# Fitting a nanobody to a methionine-rich esterase surface

A helical methionine, met by several binder side chains at once, marks this site on pimeloyl-ACP methyl ester carboxylesterase from Actinomycetota. The binder is a nanobody, numbered sequentially along its chain, as is the target. All structures and binding outcomes here are computed, not measured.

Target sequence: MSESTIVTTTEGYAPVNGLQMYWRSYGEGGTPLVVVHGGFGLVDTWGGLLEELAERRQVIAVELQGHGRTADIDRPFARESFGDDLGALIEHLGLEQVDLFGYSLGAVASLRAAIQHPDRIRKLVLVSTVYKSDGFFPEVREAMAQVGSGGFEMMRHSPAYAAYAAVAPDVDAFPALMDRTGDLLRQPYDWTEEVRALRPPTLLVYADADSVPPSHIAEFFALIGGGLRDANWDGSLRPASRLAVLPGRTHYDITASPLLVPTVVDFLDS

Starting nanobody: QVQLQESGGGLVQAGGSLRLSCAASGSISSDILMGWYRQAPGKQREFVAISQGDYINYAGSVKGRFTISRDNAKNTVYLQMNSLEPEDTAVYYCNVNIFGVSYWGQGTQVTVSA

Predicted complex (target, then binder):
Amino acid sequence: MSESTIVTTTEGYAPVNGLQMYWRSYGEGGTPLVVVHGGFGLVDTWGGLLEELAERRQVIAVELQGHGRTADIDRPFARESFGDDLGALIEHLGLEQVDLFGYSLGAVASLRAAIQHPDRIRKLVLVSTVYKSDGFFPEVREAMAQVGSGGFEMMRHSPAYAAYAAVAPDVDAFPALMDRTGDLLRQPYDWTEEVRALRPPTLLVYADADSVPPSHIAEFFALIGGGLRDANWDGSLRPASRLAVLPGRTHYDITASPLLVPTVVDFLDS
Amino acid sequence: QVQLQESGGGLVQAGGSLRLSCAASGSISSDILMGWYRQAPGKQREFVAISQGDYINYAGSVKGRFTISRDNAKNTVYLQMNSLEPEDTAVYYCNVNIFGVSYWGQGTQVTVSA
């Protein structure tokens, strides 16, 4: 038992858009927070972060198409489809409105969900993502373009594969997951106008050594209404959206930062 | 785009030790999967060891004799090879895997004499 409270868990599969989408719920109360993993991740990848978030609200962690316990289907990976899957999951669970937290690929999915289903999302938290594909450093874009099953021999020995193999309905599908993820990552996008029109208050979180240049971070924050003027001494002109840059972190270890959960909770409870 | 440079190979007597180093060029996060493979003459390249953050995994044939470590500030991974046997003779390759894309070094020869 962890040192804090006893956290009630439930789990299930939601029939959404042809998927049997796996979800696991922690805790109770407040506005439910839906949490979306990064590429090659799954619910168990979060470690104790989900229980920590669940101390103050219900937390619902999900697994995207082809990840973890959510079997793949005959549908290409698309960011918009992931957004619709999240919208359908929220409806399936009988939830009027949720907060949404996504990391990396999960942040892209969460951003699409908020663009496509804005009335379903109360507050949005985006960790380590961009509003256009050109927002990453060039070397990151080049690496992302090469993702595919050609790297499986190394990946099969990794902790990401070990976690997948422990729970996946078809362990042999991991090379296909790699190829479909690579196909997705090669698709360019620019959501400048949709992000400018984004309605839910949004917290952007980055590592100070993230895969995204600080200039893009500033542009993203400006698009959602941040950093456009001095907020006055009393904060009267402060936008609803926020920006956090966590020190001493990278794209890959930001979720291990002890500052992440307090930063997110402060935003969600504001 | 990642360039890898192995060093530390050579000739050693059975029971001896060697330390291999692999420096990665470019901006490699400390949590990127780095590791070692080897290829003996006439055999397929085989897994030796990997490291990603606190995660470490070894091939059964080297467990207890080889130790992988890394200096993340220098983007460098090491392989300390103790109690070397003639069967450890191979070209040792450094590998970095970034989101399923593997990058390989040129290899460094390790030869263990009886």

That methionine is target M154. Each trial mutates the working design, the best nanobody so far, and is compared with it.

## The CDR1 and CDR2 contacts

Does S29D+L33I outperform the working design?

Result: No, it is predicted to underperform, with no reliable binding position. Binder S29 had hydrogen-bonded to target T250, and L33 lay against target M154 and S158. An aspartate may be unwelcome near target D253.

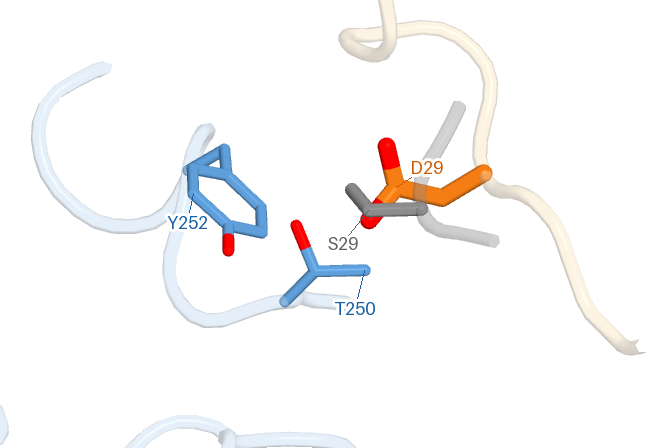
S29D near target T250 and Y252, with the old side chain gray, the new one orange and target residues blue. Each close-up shows one of several predicted models, with close polar atoms joined by dashes; the discussion ignores those that don't recur across predictions.

Does I50P+Q52G strengthen binding?

Result: No, predicted binding weakens and the placement is uncertain. In CDR2, I50 had covered target M154 and H157, and Q52 met target P159. Proline and glycine offer less surface and may disturb the backbone.

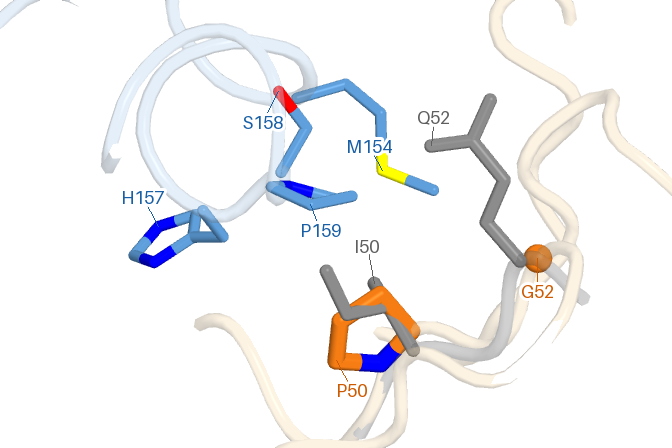
I50P+Q52G laid onto the earlier design's pose, beside target M154, H157 and P159.

## CDR3 and the surface around target Y252

Does F99W+G100A make a better binder?

Result: Yes, in the model, and both mutations carry forward. F99 rested on target Y252, whereas W99 also reaches V140, M144 and H251 and hydrogen-bonds to Y252. A100 trades a backbone hydrogen bond with target G151 for contact with F40 and M155. The added hydrophobic burial plausibly outweighs losing that bond and binder S29's bond to T250.

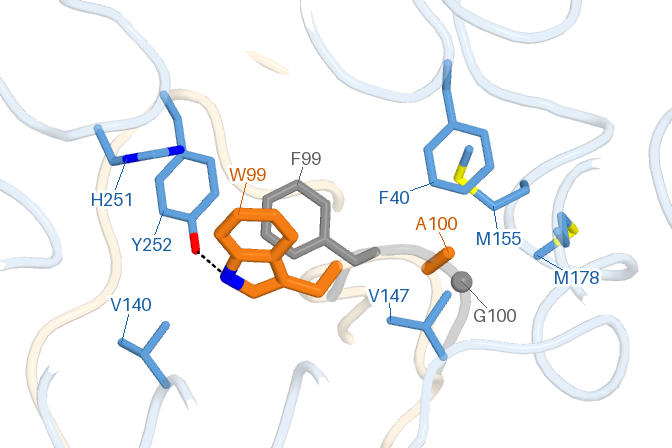
F99W+G100A among target F40, V140, M155 and Y252.

Does Q52Y+S102M gain or lose affinity?

Result: Predicted affinity falls sharply, and no dependable complex emerges. Q52 had met target P159, while S102 in CDR3 only grazed target G151 and M154. Either larger replacement might crowd the interface.

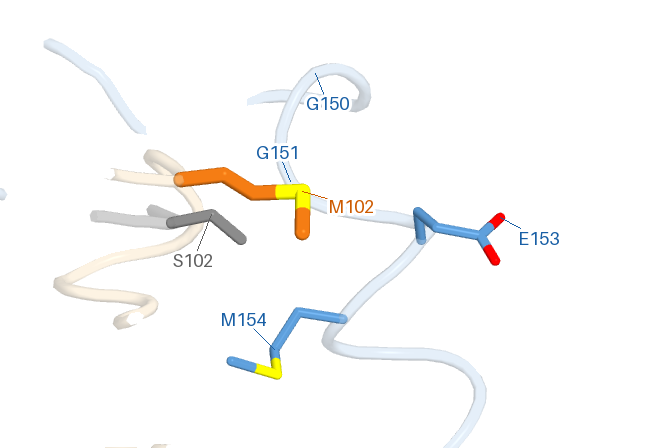
S102M near target G151, E153 and M154.

What does I32Y+I98F do to affinity?

Result: Predicted affinity hardly moves, so neither mutation stays. Y32 in CDR1 meets target Y252, as isoleucine did. F98 turns a glancing contact into packing against target V140, A143 and Y252, yet brings no evident benefit.

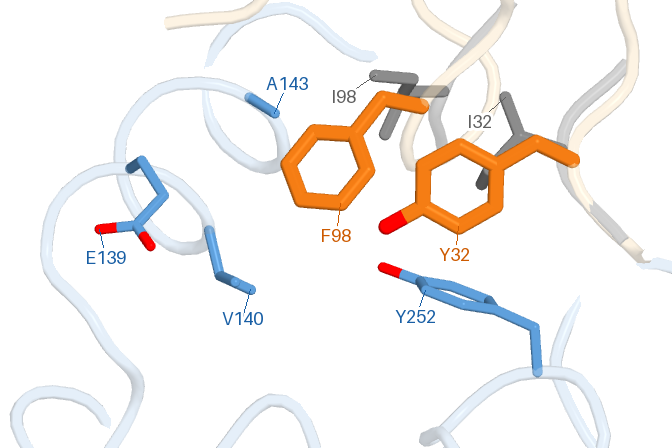
I32Y+I98F beside target V140, A143 and Y252.

Could D31G+I56L boost binding?

Result: Yes, a boost is predicted, and both are kept. D31 in CDR1 lay against target Y252 and D253 and bonded to the D253 backbone, but put two negative charges together. Glycine gives up most of that contact and presumably relieves the repulsion. Position 56 makes no steady contact either way. Binder S29 regains its T250 bond, N57 bonds to the target H157 backbone, and W99 reaches target A143.

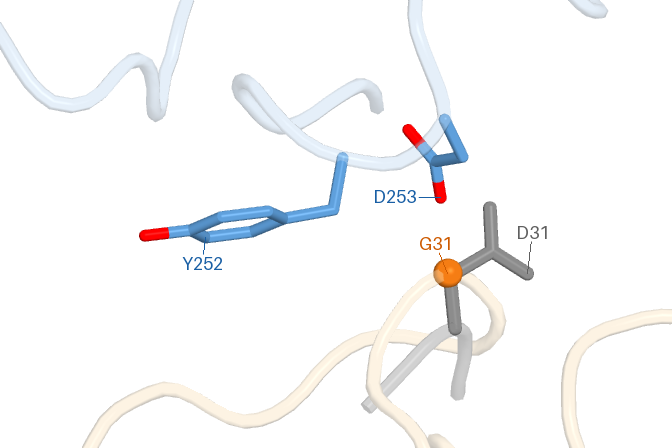
D31G beside target Y252 and D253.

## The target's M154 to A162 stretch and its surroundings

Does Y55W+N95L outperform the working design?

Result: Yes, it is predicted to, and it takes over. W55 in CDR2 keeps tyrosine's contacts with target S158 and P159, adds A162 and bonds to the H157 backbone. L95 in CDR3 meets target M154 as asparagine did, but a nonpolar side chain should suit methionine better. Framework Y37 also gains a hydrogen bond to target E153.

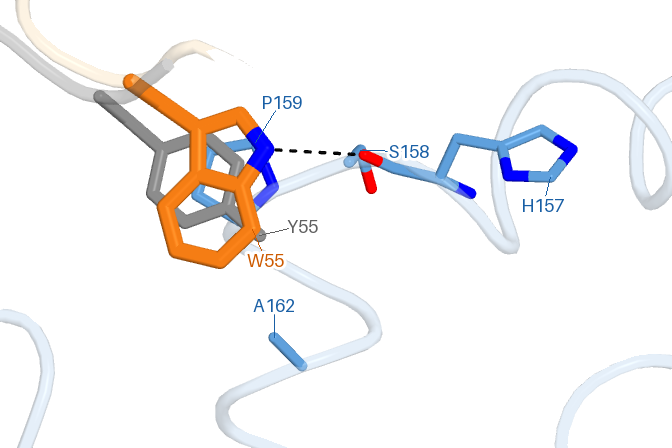
Y55W beside target H157, S158, P159 and A162.

Does G31D+A100G strengthen binding?

Result: No, computed binding weakens. D31 regains contact with target Y252 and D253, probably bringing back the repulsion, and S29 loses its T250 bond. Position 100 touches the target only lightly with either residue.

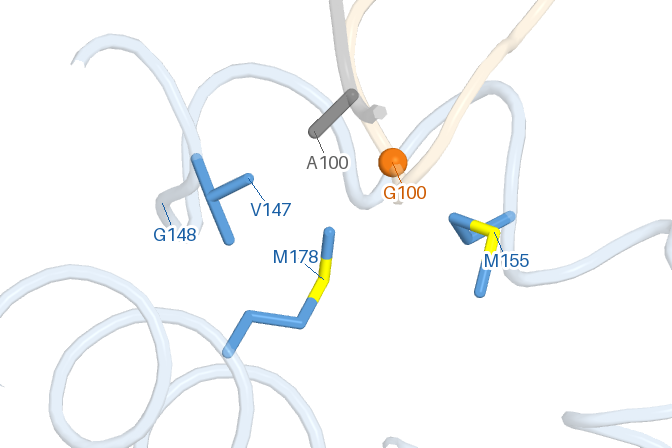
A100G near target V147, G148, M155 and M178.

Does Q52W+N57F make a better binder?

Result: No, a far worse one is predicted, without a trustworthy placement. Bulky rings replace Q52, which met target P159, and N57, whose hydrogen bond to the target H157 backbone phenylalanine's side chain cannot supply.

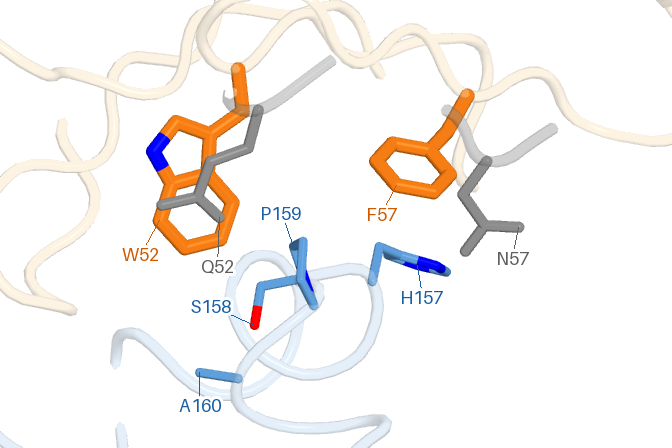
Q52W+N57F near target H157, S158 and P159.

Does L33K+I50L gain or lose affinity?

Result: It loses heavily in the model. K33 only skims target M154 and S158, where leucine sat snugly, and its charge probably suits the methionine poorly. L50 shifts from target H157 to M154 and S158.

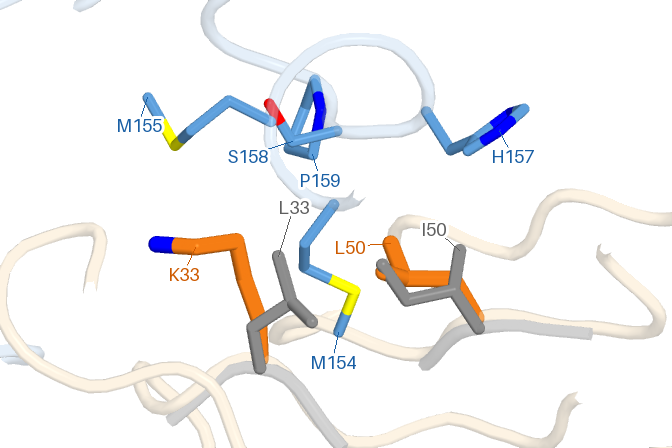
L33K+I50L beside target M154, H157 and S158.

What does S29N+S102Y do to affinity?

Result: It greatly reduces predicted affinity. N29 still touches target T250 but lacks serine's hydrogen bonds to T250 and D253. Y102 turns a faint contact into packing and backbone hydrogen bonds with target G151 and M154, which do not rescue the pair.

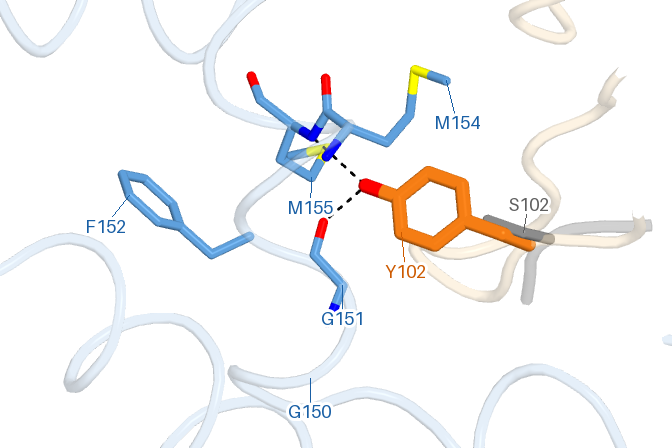
S102Y beside target G151, M154 and M155.

Could L95N+W99F boost binding?

Result: No, binding is expected to fall. N95 returns a polar group to target M154. F99 gains target V140 but loses A143, L185 and the hydrogen bond to Y252, while binder Y37 loses a bond to target E153.

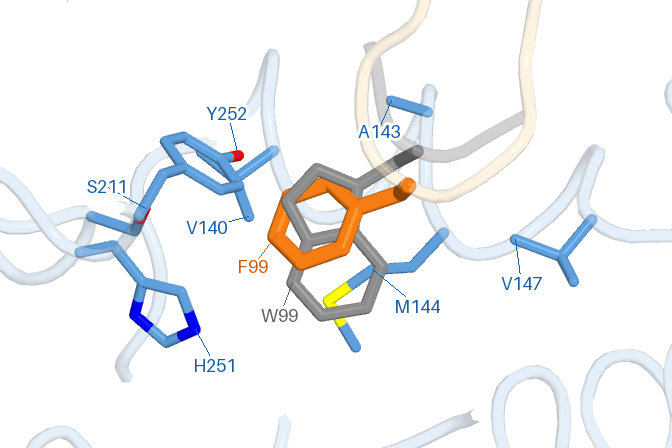
W99F among target V140, A143, M144 and Y252.

## CDR2 and target H157

Does L33I+I50R outperform the working design?

Result: No, it is predicted to do far worse, with no credible binding position. L33 had covered target M154 and S158, and I50 lay against target H157. Arginine may be too long and charged for that spot.

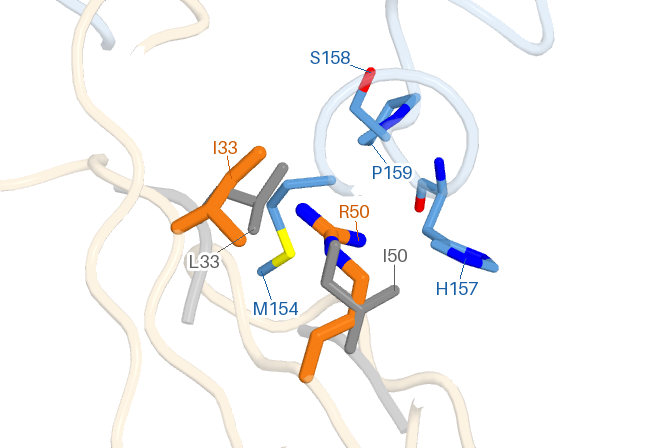
L33I+I50R near target M154, H157 and S158.

Does L33I+W55F strengthen binding?

Result: Yes, predicted binding strengthens, and both carry forward. I33 keeps target M154 but releases S158. F55 retains target S158, P159 and A162 without tryptophan's bond to H157. The contacts do not explain the gain, but it suggests that L33I's earlier setbacks came from its partners, S29D and I50R.

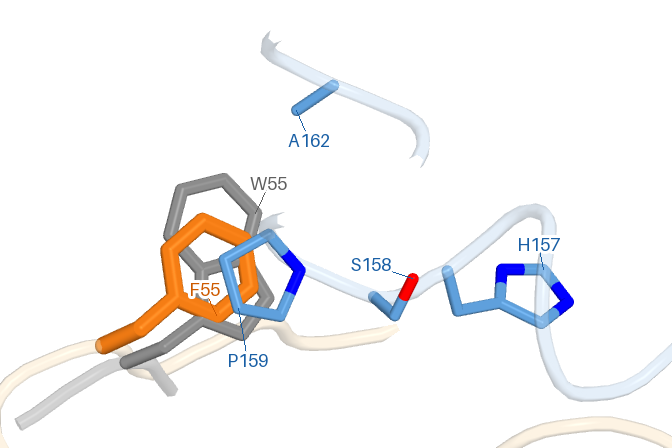
W55F beside target H157, S158, P159 and A162.

Does I50F+S102T make a better binder?

Result: No, the model makes it much worse. F50 adds target M154 to isoleucine's H157 contact, but binder L95 loses M154, perhaps displaced by the ring. T102 only brushes M154, as serine did.

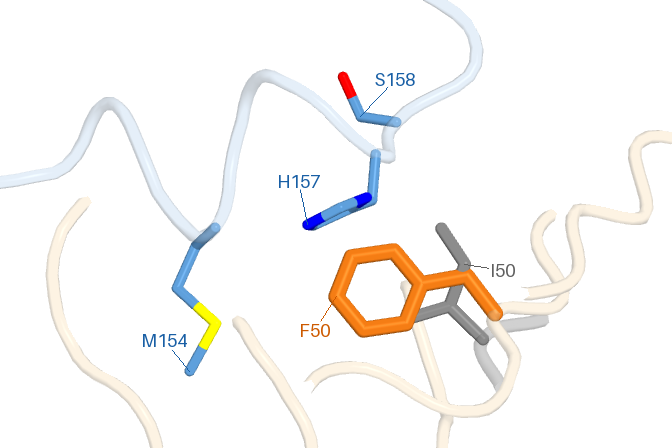
I50F beside target M154, H157 and S158.

Does I32V+I50F gain or lose affinity?

Result: A large loss is predicted. V32 preserves isoleucine's contact with target Y252, while F50 spreads from target H157 onto M154, S158 and P159. Shared by two steep declines, F50 is the likelier cause.

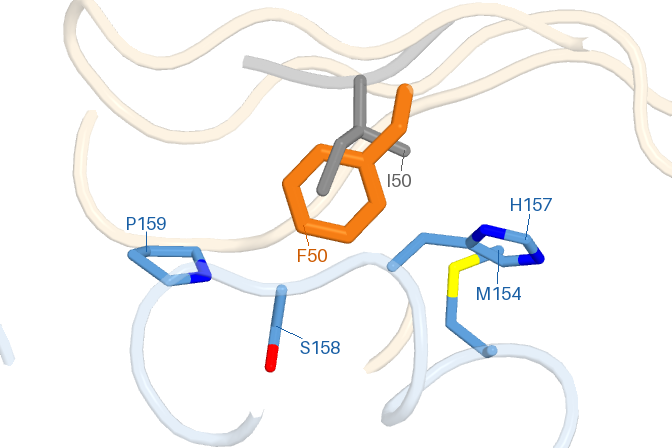
I50F among target M154, H157, S158 and P159.

What does N57D+A100G do to affinity?

Result: Predicted affinity drops steeply. D57 loses the hydrogen bond to the target H157 backbone, plausibly because aspartate lacks asparagine's donor group. G100 loosens alanine's contact with target M155. Binder Y37 also loses a bond to target E153, and W99 leaves target A143.

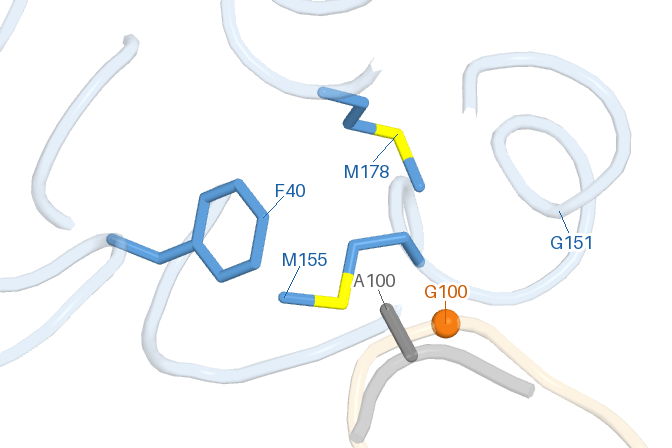
A100G near target F40, G151, M155 and M178.

## The whole interface

The best design carries D31G+L33I+Y55F+I56L+N95L+F99W+G100A. It is predicted to bind far better than the starting nanobody, with moderate confidence in the modelled interface.

Final nanobody: QVQLQESGGGLVQAGGSLRLSCAASGSISSGIIMGWYRQAPGKQREFVAISQGDFLNYAGSVKGRFTISRDNAKNTVYLQMNSLEPEDTAVYYCLVNIWAVSYWGQGTQVTVSA

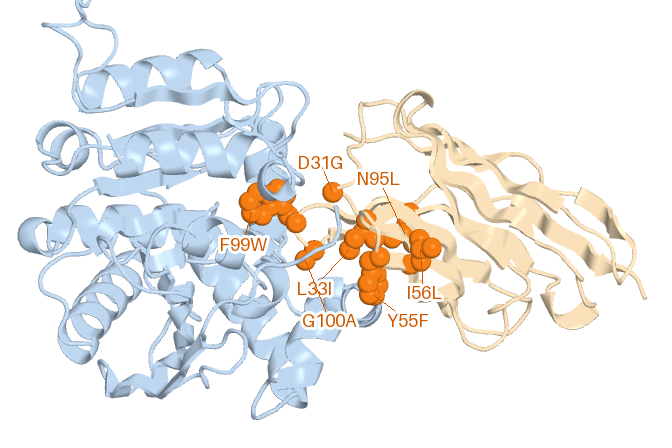
The final complex, with the target pale blue, the binder pale orange and side chains that differ from the start as orange spheres.

Because mutations came in pairs, preferences at single positions are inferences. The predictions favor tryptophan at binder position 99, covering target V140, A143 and M144 and hydrogen-bonding to Y252. They favor aliphatic side chains at 33 and 95 against target M154, alanine at 100 by M155, and an aromatic ring at 55 over P159 and A162. Among the binder's polar contacts, they favor keeping S29 with target T250, Y37 with E153 and N57 with the H157 backbone.

They disfavor acidic residues at binder positions 29 and 31, near target D253, and positive charge at 33 or 50. Every variant that replaces binder I50, Q52 or S102 is predicted to bind worse, even those that add contacts, so these residues look best left alone.